# Antibody Fv variants against a Streptomyces DUF7848 domain-containing protein

Target (residues cited without a prefix): MIRHADWTVQPDHEPDAKPHTYAQECDLCGEGSTRSTDQEVGTLWILEHVRTNPSHHSYTQIVKRTFRTWMR

Starting Fv (residues marked VH or VL, numbered sequentially along each chain): VH: QVQLVESGGGVVQPGRSLRLSCASSGFTDEFHSMHWVRQPPGKGLEWVAFIRLFDGQKYYSDSVKGRFTISRDNSKNTVYLQMNSLRAEDTALYYCARRVLDLNTRSIRAYWGQGTLVTVSS VL: EIVLTQSPSSLSASVQDRVTITCRASQVIGKDLAWFQQKPGKAPKLLIYAADRLASGVPSRFRGSGSGTDFTLTISSLQPEDFATYYCQQQARRLKTFGGGTKVDIK

All structures and effects on binding are computed from modelled complexes, and none is measured.

## CDR-H1, CDR-H2 and the target's strands

Step 1. Predicted binding verdict for VH D29S with VH F31V: steady. VH F31 rests against A23, E25, G32 and I62 and forms a backbone hydrogen bond with G32, whereas the valine holds no stable contact. The serine grazes T34, where VH D29 had no lasting partner. The pose shifts and hydrogen bonds to D27, C29 and G30 disappear, so the contacts do not explain the even result. The starting design remains the reference.

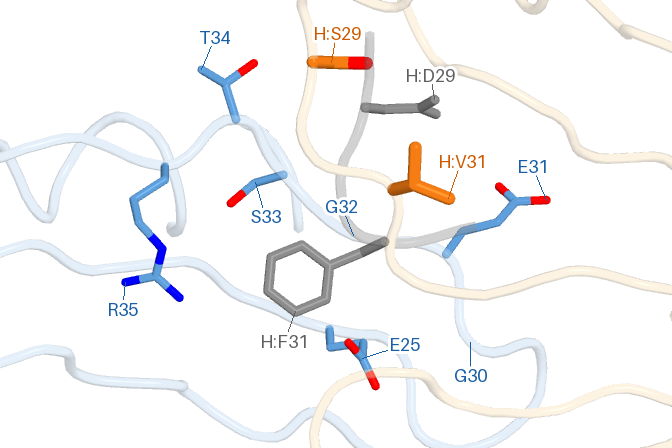
VH F31V and VH D29S near E25 and G30 to R35, with old side chains gray, new ones orange and target residues blue. Only one of the repeated predictions is pictured each time, with dashes for its possible hydrogen bonds; a bond that most other predictions lack is treated as absent in the text.

Step 2. VH D29S, VH F54E and VL Q91S against this target: probable large impairment. The variant cannot be placed reliably. In the reference, VH F54 covers E25 and I62, and VL Q91 hydrogen-bonds through its backbone to H56. Either could be disturbed, but no single mutation can be blamed.

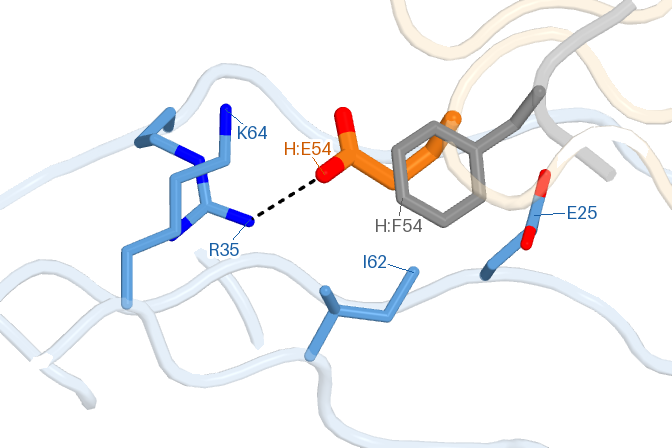
VH F54E with E25, R35, I62 and K64.

Step 3. The combination of VH S33A, VH R52K and VH L103I seems to help predicted binding, and becomes the reference. The lysine keeps the arginine's hydrogen bond to the D27 backbone and its contact with G30, but drops the salt bridge to E25. The alanine, lacking a hydroxyl, gives up the hydrogen bond to the C29 backbone. The isoleucine touches E48, where leucine also reached W45, and VH F54 leaves E25. These losses do not explain the gain, though they suggest that the lost polar bonds are dispensable.

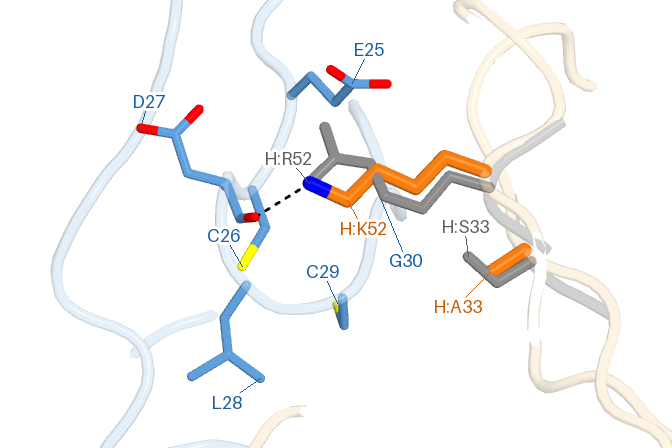
VH R52K and VH S33A beside the target stretch from E25 to G30.

Step 4. Predicted verdict for VH F54Y with VL Y49R: worsened. The tyrosine meets I62 just as phenylalanine did. The framework arginine retains contact with T52 and adds a hydrogen bond to its backbone, while VH R106 loses its backbone hydrogen bond to R51. Extra positive charge near R51 may be unfavorable.

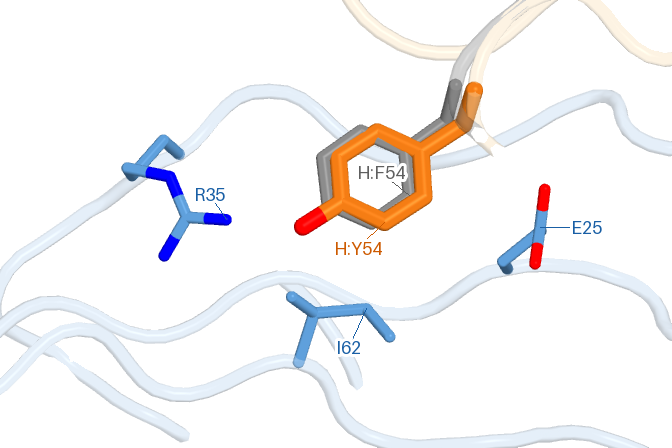
VH F54Y with E25, R35 and I62.

Step 5. VH F31V and VH F54E together: probable improvement, and the new reference. The valine loses A23 but keeps E25, G32 and I62, and its backbone now hydrogen-bonds to S33 as well as G32. The glutamate stays against I62 and forms a salt bridge with R35, which VH E30 releases to settle on S33 and T34. The β-branched valine may suit this strand-like pairing while the acid secures R35. Both mutations appeared earlier without benefit, so their context evidently matters.

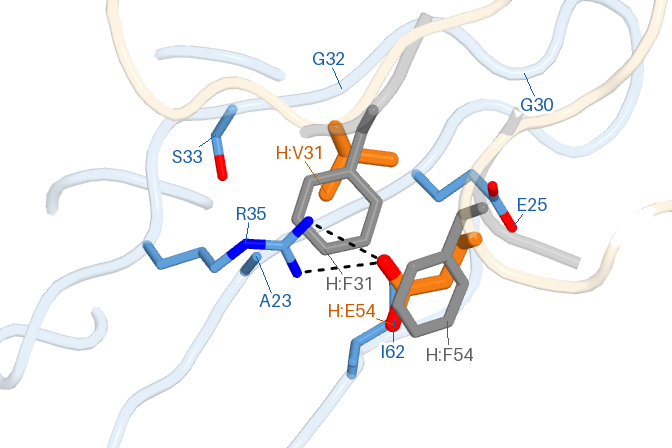
VH F31V and VH F54E among A23, E25, G30, G32, S33, R35 and I62.

Step 6. Introducing VH E30Q, VH R99Q and VL R93Y seems to hurt predicted binding badly. VH R99, in CDR-H3, forms a salt bridge with E31 and a hydrogen bond with N53; its neutral replacement only brushes E31. VH Q30 leaves S33 and T34, VL Y93 loses a faint contact with L28, and VH V31 separates from E25 and G32. Losing both the charge pair and the backbone pairing plausibly accounts for the decline.

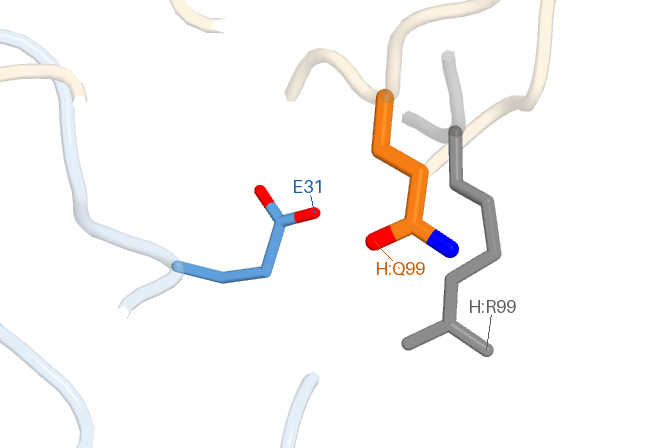
VH R99Q near E31, with the old binder laid onto the new pose.

Step 7. Predicted verdict for VH V31F, VH E54Y and VL D32E: greatly worsened. The phenylalanine regains A23 but lacks the backbone bond to S33, and the tyrosine keeps I62 without the R35 salt bridge. VL E32 preserves the aspartate's hydrogen bonds to S55 and adds P54. The gains of step 5 appear to be undone, although the longer light-chain acid may also contribute.

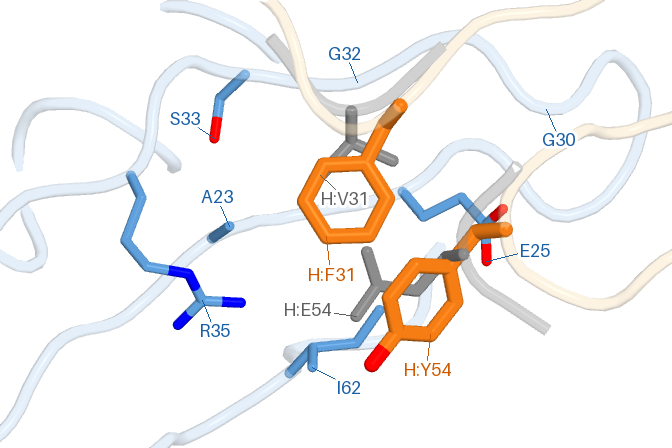
VH V31F and VH E54Y among A23, E25, G30, G32, S33, R35 and I62.

## CDR-H3, the light chain and the target's helix

Step 8. VH L101W, VH R106K and VL D32N: probable severe impairment, with no dependable model of the complex. In the reference, VH L101 nestles against W45, E48 and H49, VH R106 pairs with E48, and VL D32 hydrogen-bonds to S55. Tryptophan may be too bulky for the helix face, but all of these sites change at once.

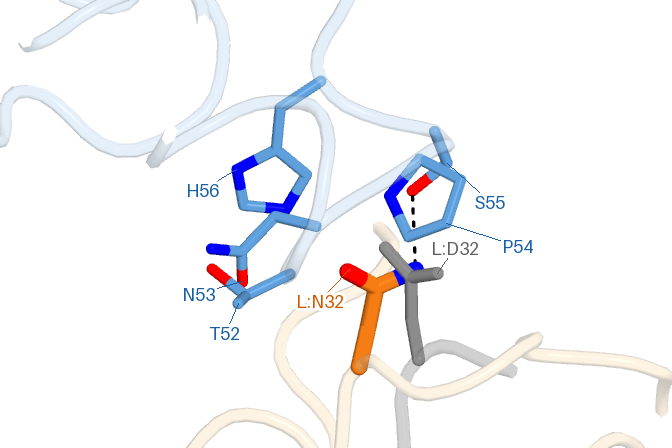
VL D32N beside the target segment from T52 to H56.

Step 9. Changing to VH H32Y, VH I103Y and VL I29L seems to hurt considerably in the prediction. VH I103, which lies against W45 in the current reference, gives way to a tyrosine that scarcely reaches it. VH Y32 gains a backbone bond to G30, and VL position 29 remains marginal to S55. Salt bridges appear from VH E30 to R35 and K64 and from VH K52 to E25, but VH V31 loses its bond to S33. The new charge pairs apparently do not compensate.

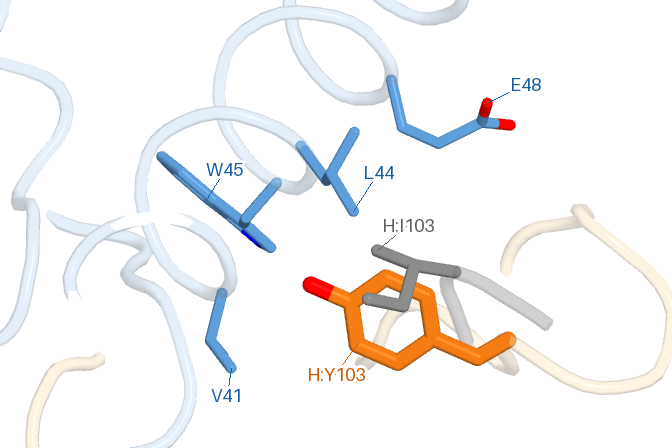
VH I103Y with V41, L44, W45 and E48.

Step 10. Predicted verdict for VH R99F, VH R106K and VL R53D: worsened. The aspartate replaces a like-charge encounter with R51 by a salt bridge. However, the phenylalanine loses the bonds to E31 and N53, and the lysine touches E48 without a salt bridge, though its backbone bonds to R51. The lost arginine interactions probably outweigh the better charge match.

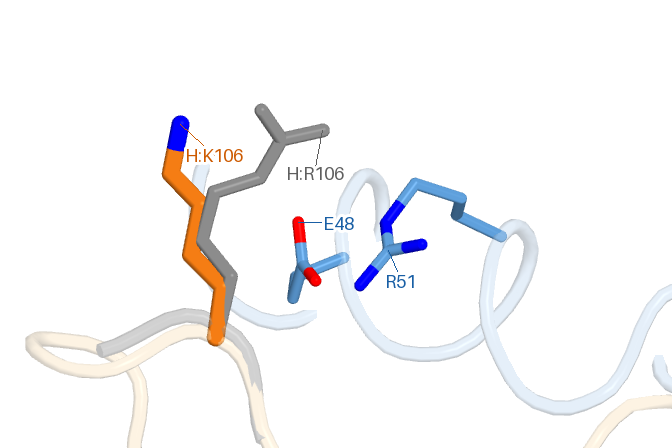
VH R106K with E48 and R51.

Step 11. VH K52Y, VH L101P and VL R94K: probable large impairment. No trustworthy pose emerges. VH K52 and VL R94 both hydrogen-bond to the D27 backbone in the reference, and VL R94 also reaches that of L28. The replacements may disrupt these bonds, and proline could distort CDR-H3.

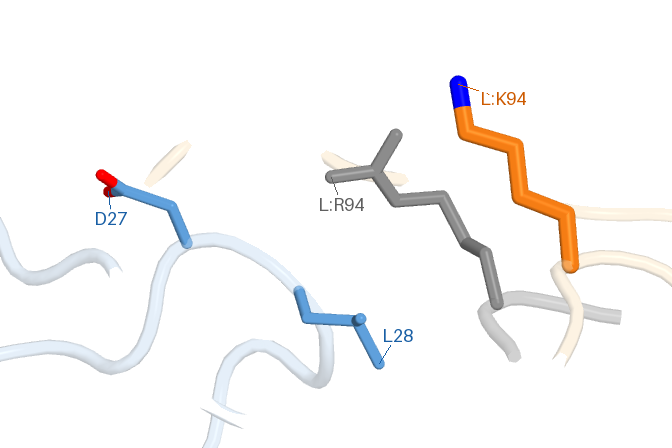
VL R94K near D27 and L28, with the variant laid onto the earlier design's pose.

## Contacts around W45, S55 and R35

Step 12. The set VH E54Y, VH L101F and VH I103F seems to hurt predicted binding sharply. VH F103 adds L44 to the W45 contact, but VH F101 retains only E48, losing W45 and H49. The tyrosine touches I62 and K64 and offers R35 a hydrogen bond in place of a salt bridge. Aromatic bulk seems a poor substitute for the leucine's fit and the glutamate's charge.

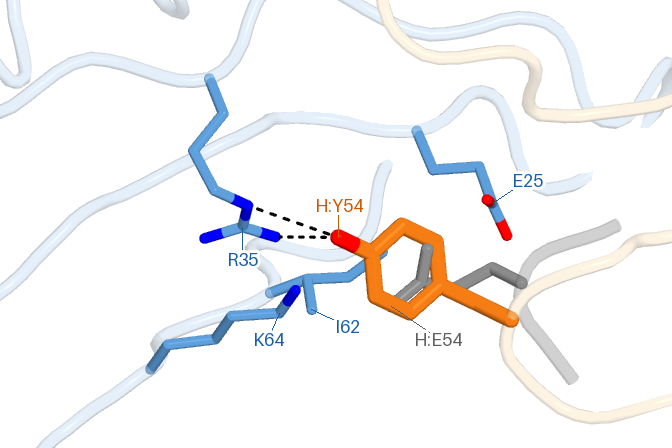
VH E54Y with E25, R35, I62 and K64.

Step 13. Predicted verdict for VH L101I with VL I29E: greatly worsened, and the binding mode is unresolved. Isoleucine branches closer to the backbone and may fit less well against W45, E48 and H49. Alternatively, since VL I29 hardly contacts S55, a charge there may act by unsettling CDR-L1 itself.

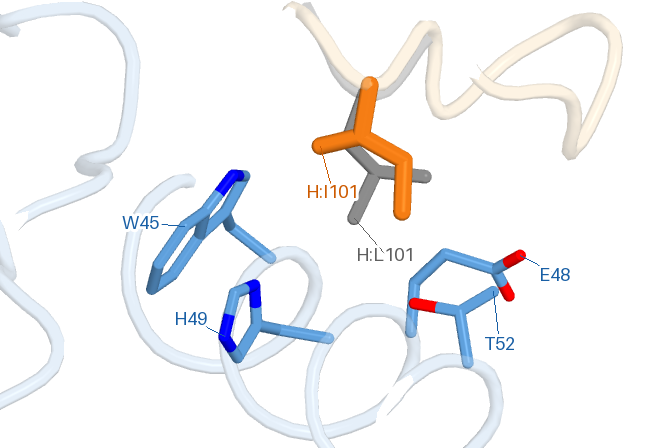
VH L101I with W45, E48, H49 and T52.

Step 14. VH I103L, VL D32F and VL R94Y: probable severe impairment, without a credible pose. Leucine at VH 103 touched W45 in the starting design, so suspicion falls more on the aromatics. Phenylalanine cannot reproduce the aspartate's side-chain hydrogen bonding to S55, and tyrosine may miss the D27 and L28 backbone.

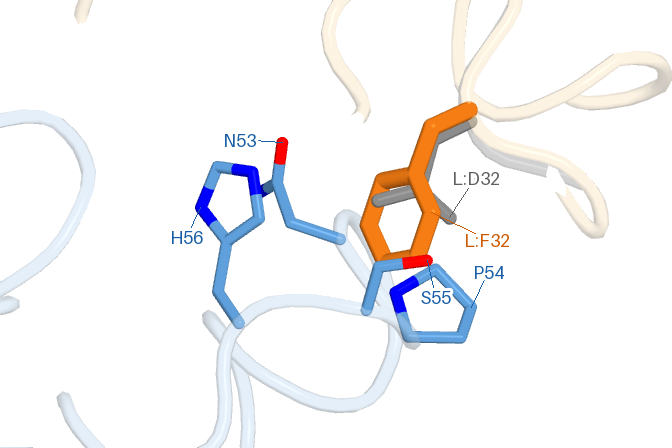
VL D32F near N53 to H56, with the variant laid onto the earlier design's pose.

Step 15. The VH R106Y and VL D32A pair seems to hurt predicted binding greatly, and the complex is too uncertain to read. Tyrosine lacks the charge that pairs with E48, and alanine lacks the carboxylate that engages S55. Either loss could be responsible.

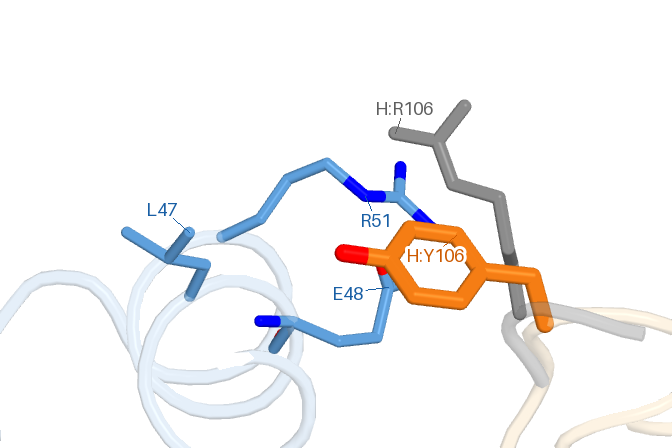
VH R106Y near L47, E48 and R51, with the variant laid onto the earlier design's pose.

Step 16. Predicted verdict for VH D29S with VH E54L: greatly worsened. Both acids form salt bridges with R35 in the current reference. The serine makes no persistent contact, and the leucine lies against E25 and I62. VH E30 returns to R35, leaving S33 and T34, and VH V31 loses its bond to S33. The acids may therefore help hold CDR-H1 in register.

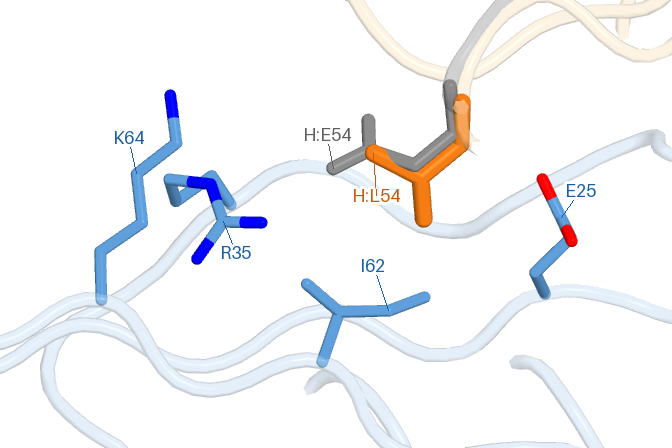
VH E54L with E25, R35, I62 and K64.

## The whole interface

The best design is that of step 5, carrying VH F31V, S33A, R52K, F54E and L103I. Its predicted binding is far better than that of the starting Fv, and its modelled interface is moderately confident.

Final Fv: VH: QVQLVESGGGVVQPGRSLRLSCASSGFTDEVHAMHWVRQPPGKGLEWVAFIKLEDGQKYYSDSVKGRFTISRDNSKNTVYLQMNSLRAEDTALYYCARRVLDINTRSIRAYWGQGTLVTVSS VL: EIVLTQSPSSLSASVQDRVTITCRASQVIGKDLAWFQQKPGKAPKLLIYAADRLASGVPSRFRGSGSGTDFTLTISSLQPEDFATYYCQQQARRLKTFGGGTKVDIK

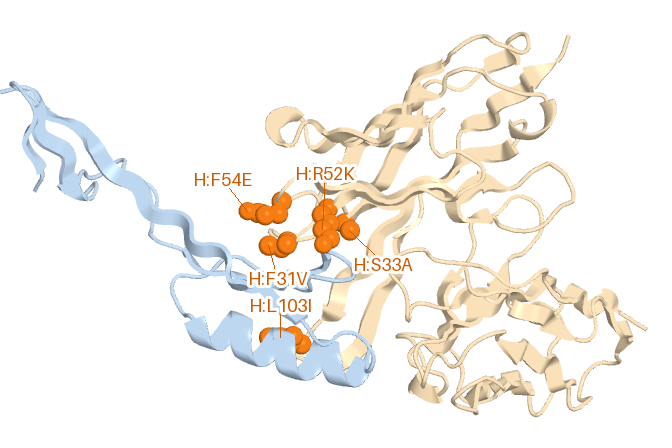
The final complex, with the target pale blue, the binder pale orange and side chains that differ from the start as orange spheres.

Because every step combines mutations, preferences at single positions are inferences. Along the target's strands, the predictions favor valine at VH 31, pairing through its backbone with G32 and S33, together with acids at VH 29 and VH 54 facing R35. They also favor arginines at VH 99 and VH 106 for E31 and E48, and compact aliphatic side chains against the helix: leucine at VH 101 and isoleucine at VH 103. The target's loops appear best served by aspartate at VL 32 for S55, and by VH K52 and VL R94 as donors to the backbone around D27.

The predictions argue against aromatics at VH 101 or VH 103, any tested replacement of VH L101 or VL D32, and removal of the charges facing R35, E31 and E48. New salt bridges elsewhere do not appear to make up for losing these contacts.